Designing a minibinder for a MarR family regulator

The target is a DNA-binding MarR family transcriptional regulator from Actinomycetes.

Target sequence: MTAVTDSPGHTESTPYLLIRLASTVDQLFADTARTHGLTAQQAHLICRLVGGPVQMAALGRQLGLEKSGLSGLVDRVERHGLVERVRDSCDRRMWWVRLTGQGQKTAHATHEEVMAGLEALTADLGPAEADLLKAVLERLLTDAPGDAAR

Starting binder: GGEEEEEEREELEKEAKEAWKHYQAIQKSYNERKPKLFAGYSILRALARKNKGDKEALKEIEKARKKIDKIFNNYYERLDEAMKKVKELNKKLD

Computed backbone of the complex, before any changes:
């Protein structure tokens, strides 16, 4: 993401502001992951697992990784002690990946640090501005293409 | 002979399924409580901003934060303990 020179037309456009905001949020996430010794991709793996174990095949699809890339990623995070492979109790050919307790603690800390950083982005807004921003965001995300397949 | 070994394996498989279900129940409880607990942290951060420079208020806020931390850590310990049982039974099935 290139630094934006202060061209009035560039900084005034809502689509450009959305792109810049998305980049700012992505950078905050990546910077936070780095303070925990994680690459952004490793942190994304951890985020996929916060709700419980995920099958290896499904995890590969969710992360857009082929089997060898996923296996290498999981191995590296497993060596950090943050995830582990667990065999399915019914179909022993099937493998799950889960967060360890240490992995949950890391995911927890990362989540809270990102939330604090995002709250700081909006800290200078007055109450009316904050309420309006929230209302607008809720509307945009309710109508987002993914919610209704459009 | 063979019938007894098959019955022992079936019992072990049943135990492994029960252990997995127990683990999943803790995970579900955690997932259900998590939004309220994180909302608690958000409230405490807002209070800390409003009370910047008030040493006594910040101490009380930190006490409340540590109580939430303890609830999370309890879940993480319970999840790990439940998973130890799952892994022990899976090893016996190997």
């Amino acid at each position: 993401m290139t630094a934006v020179t202060d061209s009035p037309g560039h900084t005034e456009s809502t689509p450009y502001l959305l792109i810049r905001l998305a980049s700012t949020v992505d950078q905050l996430f990546a910077d936070t992951a780095r303070t925990h010794g994680l690459t952004a991709q490793q942190a994304h793996l951890i985020c996929r697992l916060v709700g419980g174990p995920v099958q290896m095949a499904a995890l590969g699809r969710q992360l857009g990784l082929e089997k060898s890339g996923l296996s290498g990623l999981v191995d590296r995070v497993e060596r950090h002690g943050l995830v582990e492979r667990v065999r399915d109790s019914c179909d022993r050919r099937m493998w799950w990946v889960r967060l360890t307790g240490q992995g949950q603690k890391t995911a927890h800390a990362t989540h809270e640090e990102v939330m604090a950083g995002l709250e700081a982005l909006t800290a200078d807004l007055g109450p009316a501005e904050a309420d309006l921003l929230k209302a607008v965001l809720e509307r945009l995300l309710t109508d987002a293409p993914g919610d209704a397949a459009r | 002979g063979g019938e007894e070994e098959e019955e022992e394996r079936e019992e072990l498989e049943k135990e492994a399924k029960e252990a997995w279900k127990h683990y999943q129940a803790i995970q579900k409880s955690y997932n259900e409580r998590k939004p309220k607990l994180f909302a608690g942290y958000s409230i405490l951060r807002a209070l800390a901003r409003k009370n910047k420079g008030d040493k006594e208020a910040l101490k009380e806020i930190e006490k409340a934060r540590k109580k939430i931390d303890k609830i999370f850590n309890n879940y993480y310990e319970r999840l790990d303990e439940a998973m130890k049982k799952v892994k022990e039974l899976n090893k016996k099935l190997d």

Every structure and binding outcome here is computed, and none is measured.

1. Does R45H+F72R+D80N make the binder bind the target better? No, predicted binding is far worse. R45's salt bridges to target E112 and E119 shrink to a hydrogen bond with E119, and D80's bridge to target R98 also becomes a hydrogen bond. R72 adds a hydrogen bond to target H108, but the lost charge pairs probably matter more.

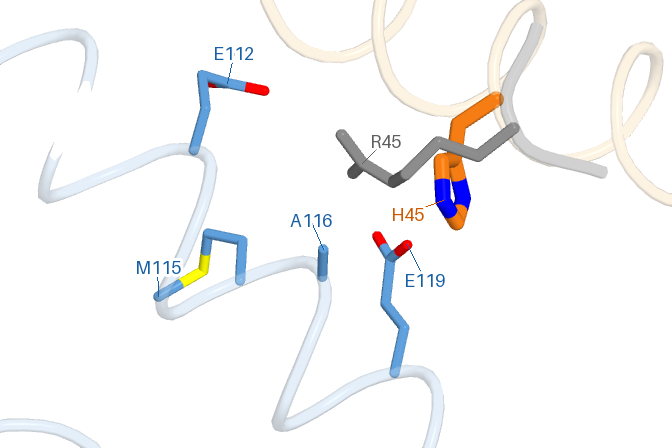
R45H beside target E112, A116 and E119, with the old side chain gray, the new one orange and the target's residues blue. The close-ups each come from a single predicted structure, whose polar contacts are dashed; the text goes by what most predictions agree on, which may be fewer bonds.

2. Does N31F+D80R strengthen or weaken the complex? It weakens it greatly in the prediction. F31 still lies against target G51 but cannot hydrogen-bond to its backbone as N31 does. R80 reverses the charge facing target R98 and finds no stable partner. Either swap could be responsible.

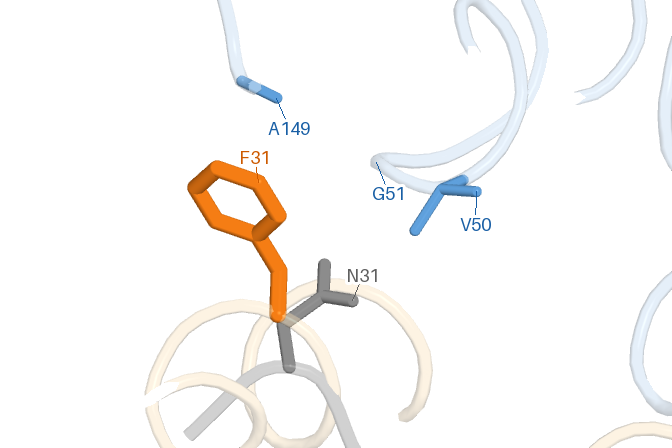
N31F with target V50 and G51.

3. What happens to binding if we go with Y23W+Y76F+L93I? It is predicted to get weaker. All three positions keep their packing, but the binder gives up the hydrogen bonds from Y23 to target R98 and from Y76 to target H108. This suggests that a ring alone may not replace a tyrosine.

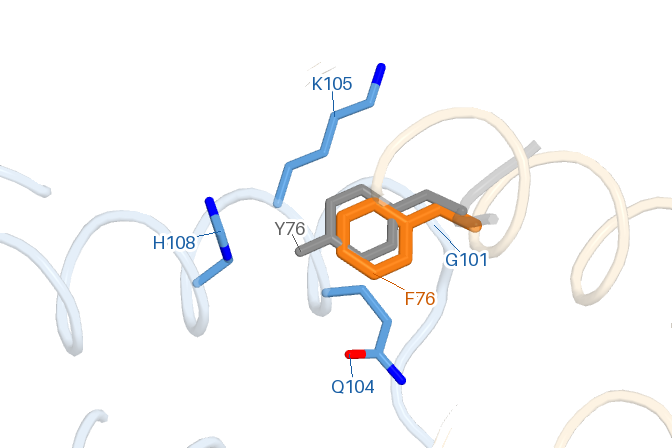
Y76F with target Q104, K105 and H108.

4. Is K17N+M83E+N90W an improvement over the running best? No, it is a large predicted setback. N17 loses the contact with target C90. E83 pairs with target R98, but leaves target V86 and sits near the like-charged target E84. W90 rests on target R87 and D88, giving up N90's hydrogen bonds to R87 and R92 in that loop.

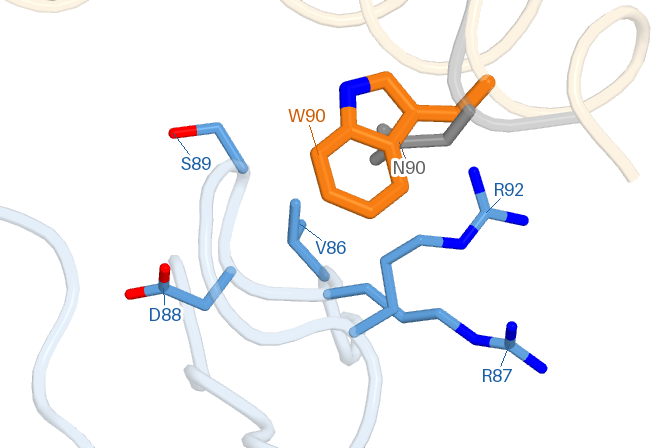
N90W with target R87, D88 and R92.

5. Could you tell me whether A16L+Y41M weakens or strengthens the binder's grip? It strengthens the predicted grip, and both swaps enter the running best. L16 packs against target S89, which alanine only grazes. M41 keeps the contact with target E112 but leaves target H108, which now hydrogen-bonds to binder D69 instead of Y41 and Y76. A closer fit may explain the gain, though neither swap can be credited alone.

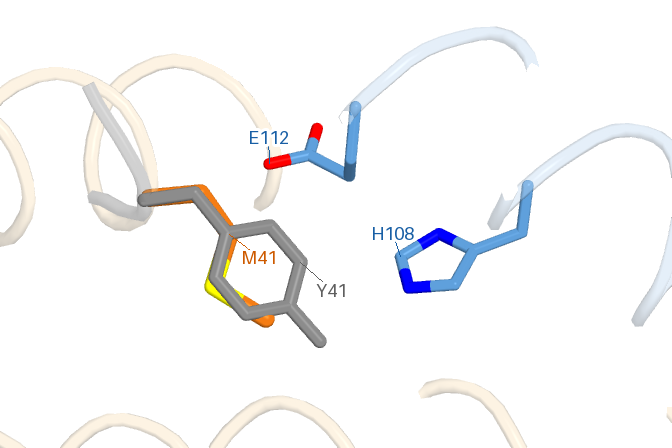
Y41M with target H108 and E112.

6. How would L16F+Y30F+R45P change the binder's engagement with the target? It weakens the modelled engagement. F16 still meets target S89, and position 30 stays peripheral. Proline, which tends to disrupt helices, loses R45's bridges to target E112 and E119, and binder S42 and R49 also release E119. That loss is the likeliest cause.

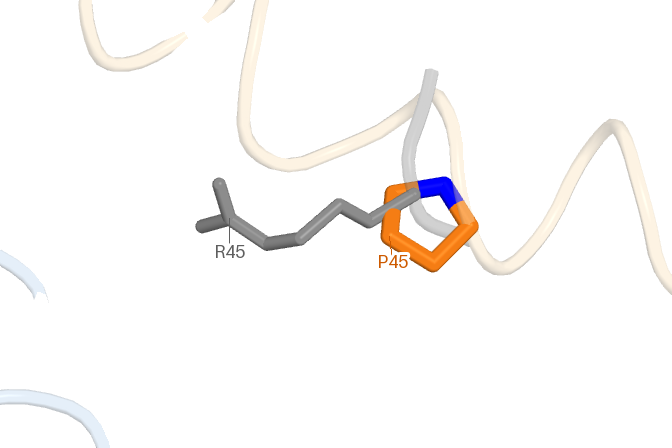
R45P, with the old binder laid onto the new pose and no target residue near enough to draw.

7. Does R49K+L79Y improve binding? No, the binder is expected to bind worse. K49 keeps the charge but loses the salt bridge to target E119, perhaps because lysine is shorter than arginine. Y79 gains packing against target Q104, while binder D69 loses its hydrogen bond to target H108.

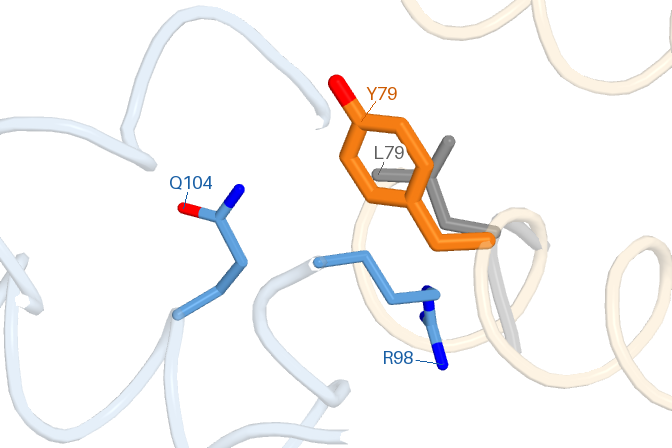
L79Y with target R98 and Q104.

8. Does K17E+F38K+L79V strengthen or weaken the complex? It weakens the modelled complex. E17 slips away from target C90, and V79 remains marginal. K38 keeps F38's contact with target H111 but not with E112, and binder S42 releases target E119. A flexible, charged chain may cover this helix surface less well than a ring.

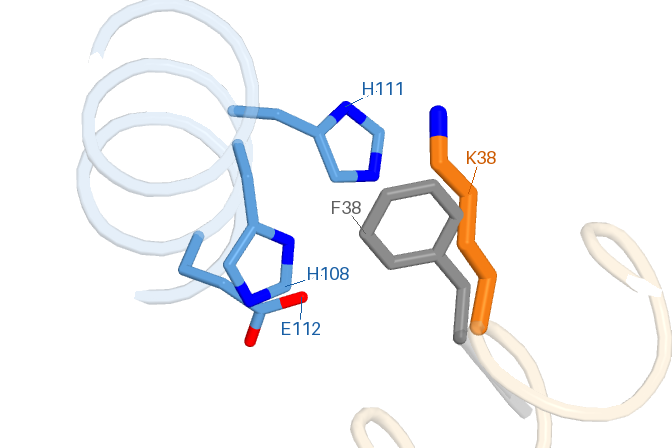
F38K with target H111 and E112.

9. What happens if we go with K17A+K87Q? Predicted binding is roughly unchanged, so the running best stays. A17 no longer reaches target C90. Q87 trades the salt bridge with target E84 for hydrogen bonds to E84 and the R85 backbone, plus packing on V86. Neither lysine appears essential.

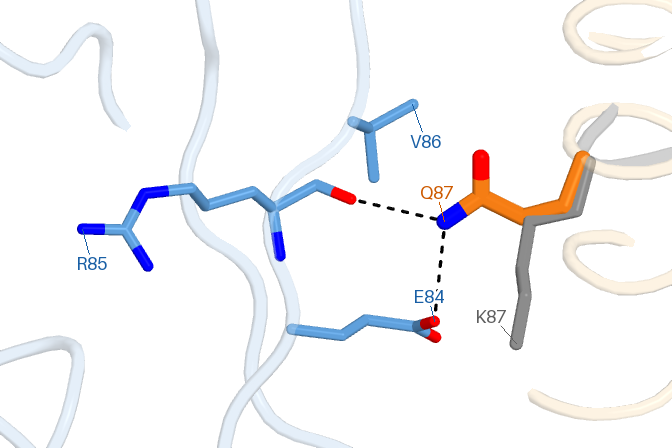
K87Q with target E84, R85 and V86.

10. Is R9W+Y23K+L93I an improvement over the running best? No, it is predicted to be far worse. W9 removes a like charge near target R92 but makes no lasting contact, and I93 stays marginal. K23 loses tyrosine's packing on target P53 and R98 and its hydrogen bond to R98, while binder W20 loses target P53 and V86. The two rings may support each other.

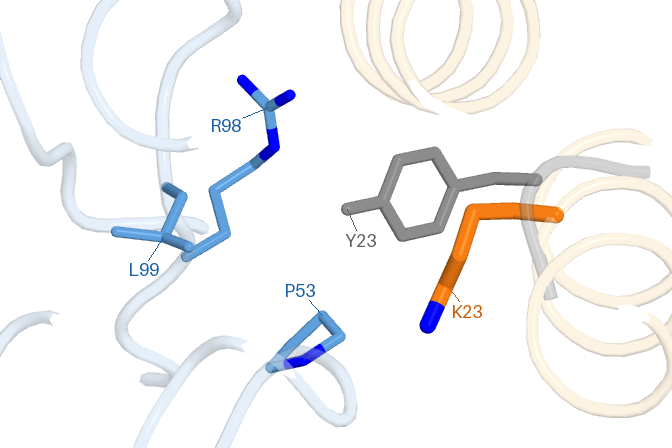
Y23K with target P53 and R98.

11. Can you say whether K34V+R45P weakens or strengthens the grip? It weakens the computed grip. V34 cannot make K34's hydrogen bond to the target V50 backbone. With P45, the bridges to target E112 and E119 vanish again, along with the binder's S42 and R49 bonds to E119. Binder R65 picks up E112, apparently without making up the difference.

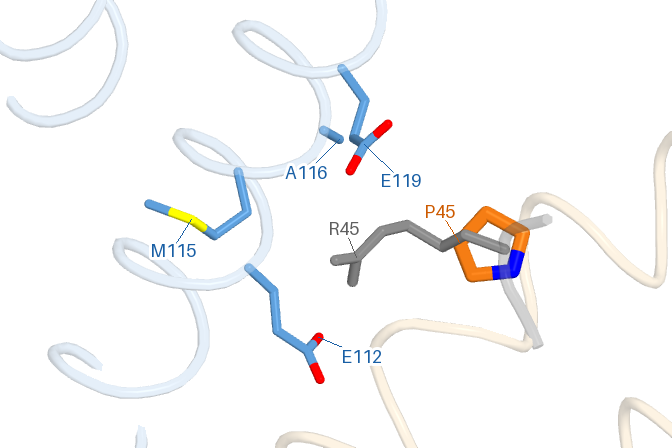
R45P with target E112, A116 and E119.

12. How would K17Q+Q27N change engagement? It leaves predicted engagement about the same, and neither swap is kept. Q17 only brushes target S89 and C90. N27 replaces packing on target G51 and G52 with a hydrogen bond to the G51 backbone, plausibly an even trade at this exposed glycine loop.

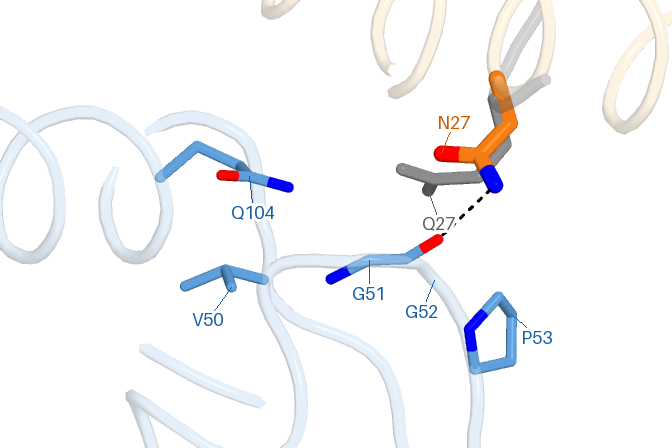
Q27N with target G51 and G52.

13. Does K34R+F38Y+N73Y make the binder bind better? Yes, predicted binding goes up, and all three swaps join the running best. R34 packs against target V50, whose backbone now hydrogen-bonds to binder Q27 instead of K34. Y38 keeps a ring on target H111, though it leaves E112. Y73 lies against target K105, which asparagine hardly reaches. The added packing may help, but no swap is tested alone.

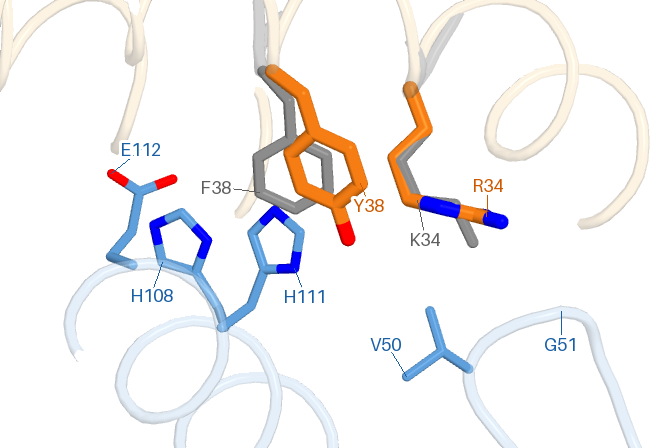
F38Y and K34R with target V50, H111 and E112.

14. Does L16Y+F72N+D94E strengthen or weaken the complex? Neither, by prediction, so the running best stands. Y16 keeps target S89 and adds a hydrogen bond to the target R87 backbone. N72 largely leaves target H108, and E94 loses D94's bridges to target R87 and R92. Gains and losses may cancel.

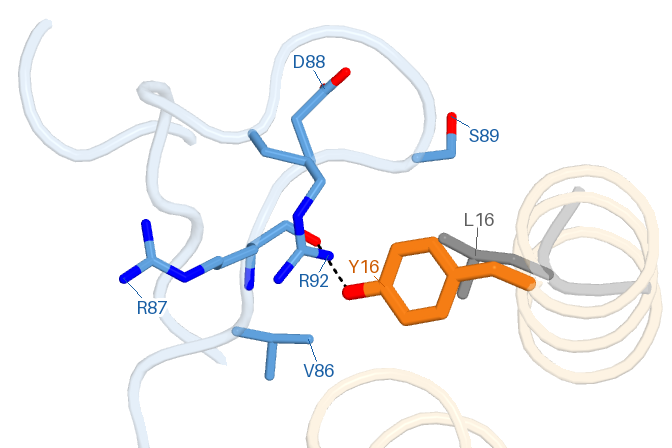
L16Y with target R87 and S89.

15. What happens to binding with Q27R+N90V? It gets much weaker in the model. R27 keeps glutamine's contacts with target V50, G51 and G52, but V90 loses N90's hydrogen bonds to target R92. Binder Y23 also loses target R98, and W20 loses target V86. As in step 4, removing N90 is a suspect, though the bulkier, charged R27 could contribute.

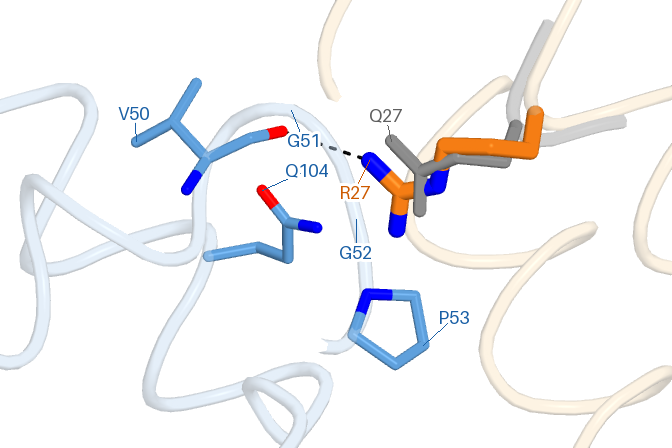
Q27R with target V50, G51 and G52.

16. Is F72Y+L79F an improvement over the running best? No, predicted binding is on par, and the swaps are dropped. Y72 packs against target H108 as phenylalanine does, and F79, like leucine, only skims target R98 and Q104. Neither adds a firm new contact.

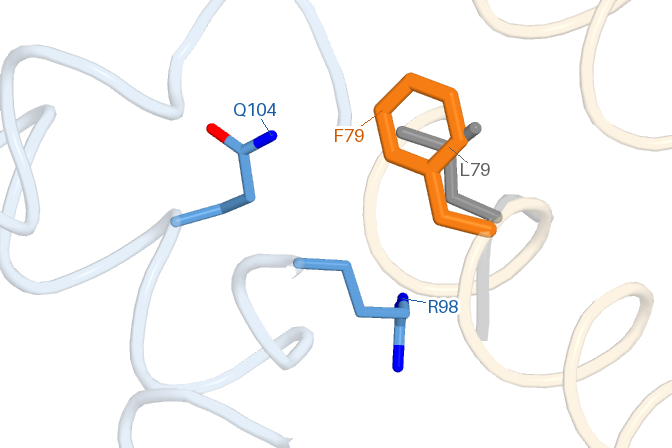
L79F with target R98 and Q104.

17. Would you say S42Q+R45Q+F72Q weakens or strengthens the grip? It weakens the predicted grip. Q42 loses the hydrogen bond to target E119, and Q45 trades its salt bridges for a hydrogen bond to the target E112 backbone. Q72 hydrogen-bonds to target H108, but binder D69 and Y76 lose that histidine. Neutral amides seem a poor match for the acidic patch.

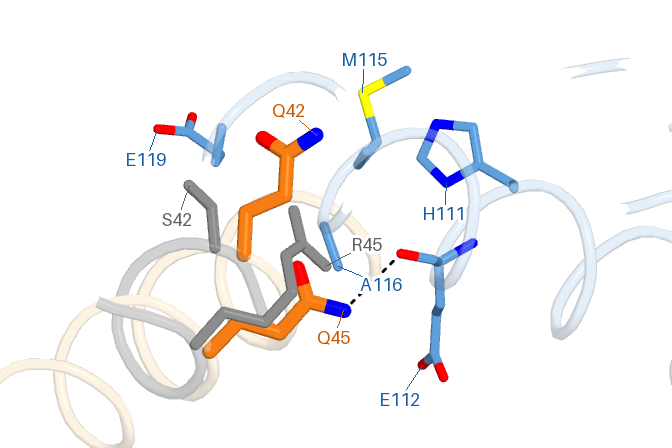
R45Q and S42Q with target E112, M115 and E119.

The best design comes from step 13 and carries A16L+K34R+F38Y+Y41M+N73Y. It is predicted to bind better than the start, with a confidently modelled interface.

Final binder: GGEEEEEEREELEKELKEAWKHYQAIQKSYNERRPKLYAGMSILRALARKNKGDKEALKEIEKARKKIDKIFYNYYERLDEAMKKVKELNKKLD

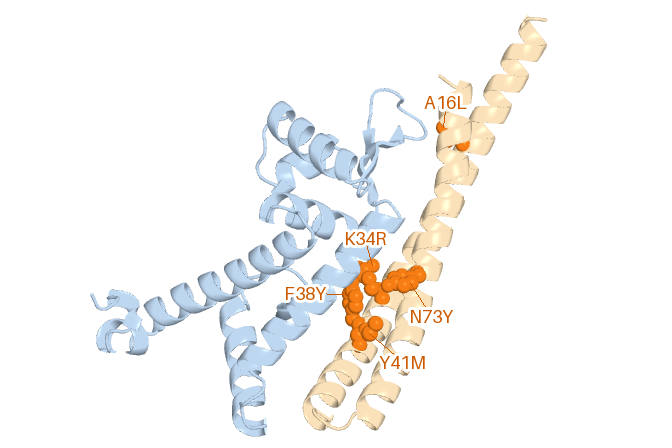
The final complex, with the target pale blue, the binder pale orange and the side chains that differ from the start as orange spheres.

What, then, does this target want? Since swaps always come in groups, the lessons are inferences. The predictions favor arginines at binder positions 45 and 49, with S42 alongside, facing the target's acidic E112 and E119. They favor an acidic D80 and a tyrosine at 23 against target R98, with W20 packed nearby, and a hydrogen-bonding N90 at the target's R92 loop. Every step that replaces R45, D80, Y23 or N90 fares worse.

Along the target helix from Q104 to E112, the predictions favor rings at binder positions 38, 73 and 76, with M41 on E112. At the target's V50 to G52 turn they favor amides at 27 and 31 and arginine at 34, and at target S89 a side chain larger than alanine at 16. Binder positions 17, 72 and 87 accept some alternatives. The predictions argue against proline at 45, neutralizing or reversing the charges at 45 and 80, and trading hydrogen bonds to the target's loops for nonpolar bulk.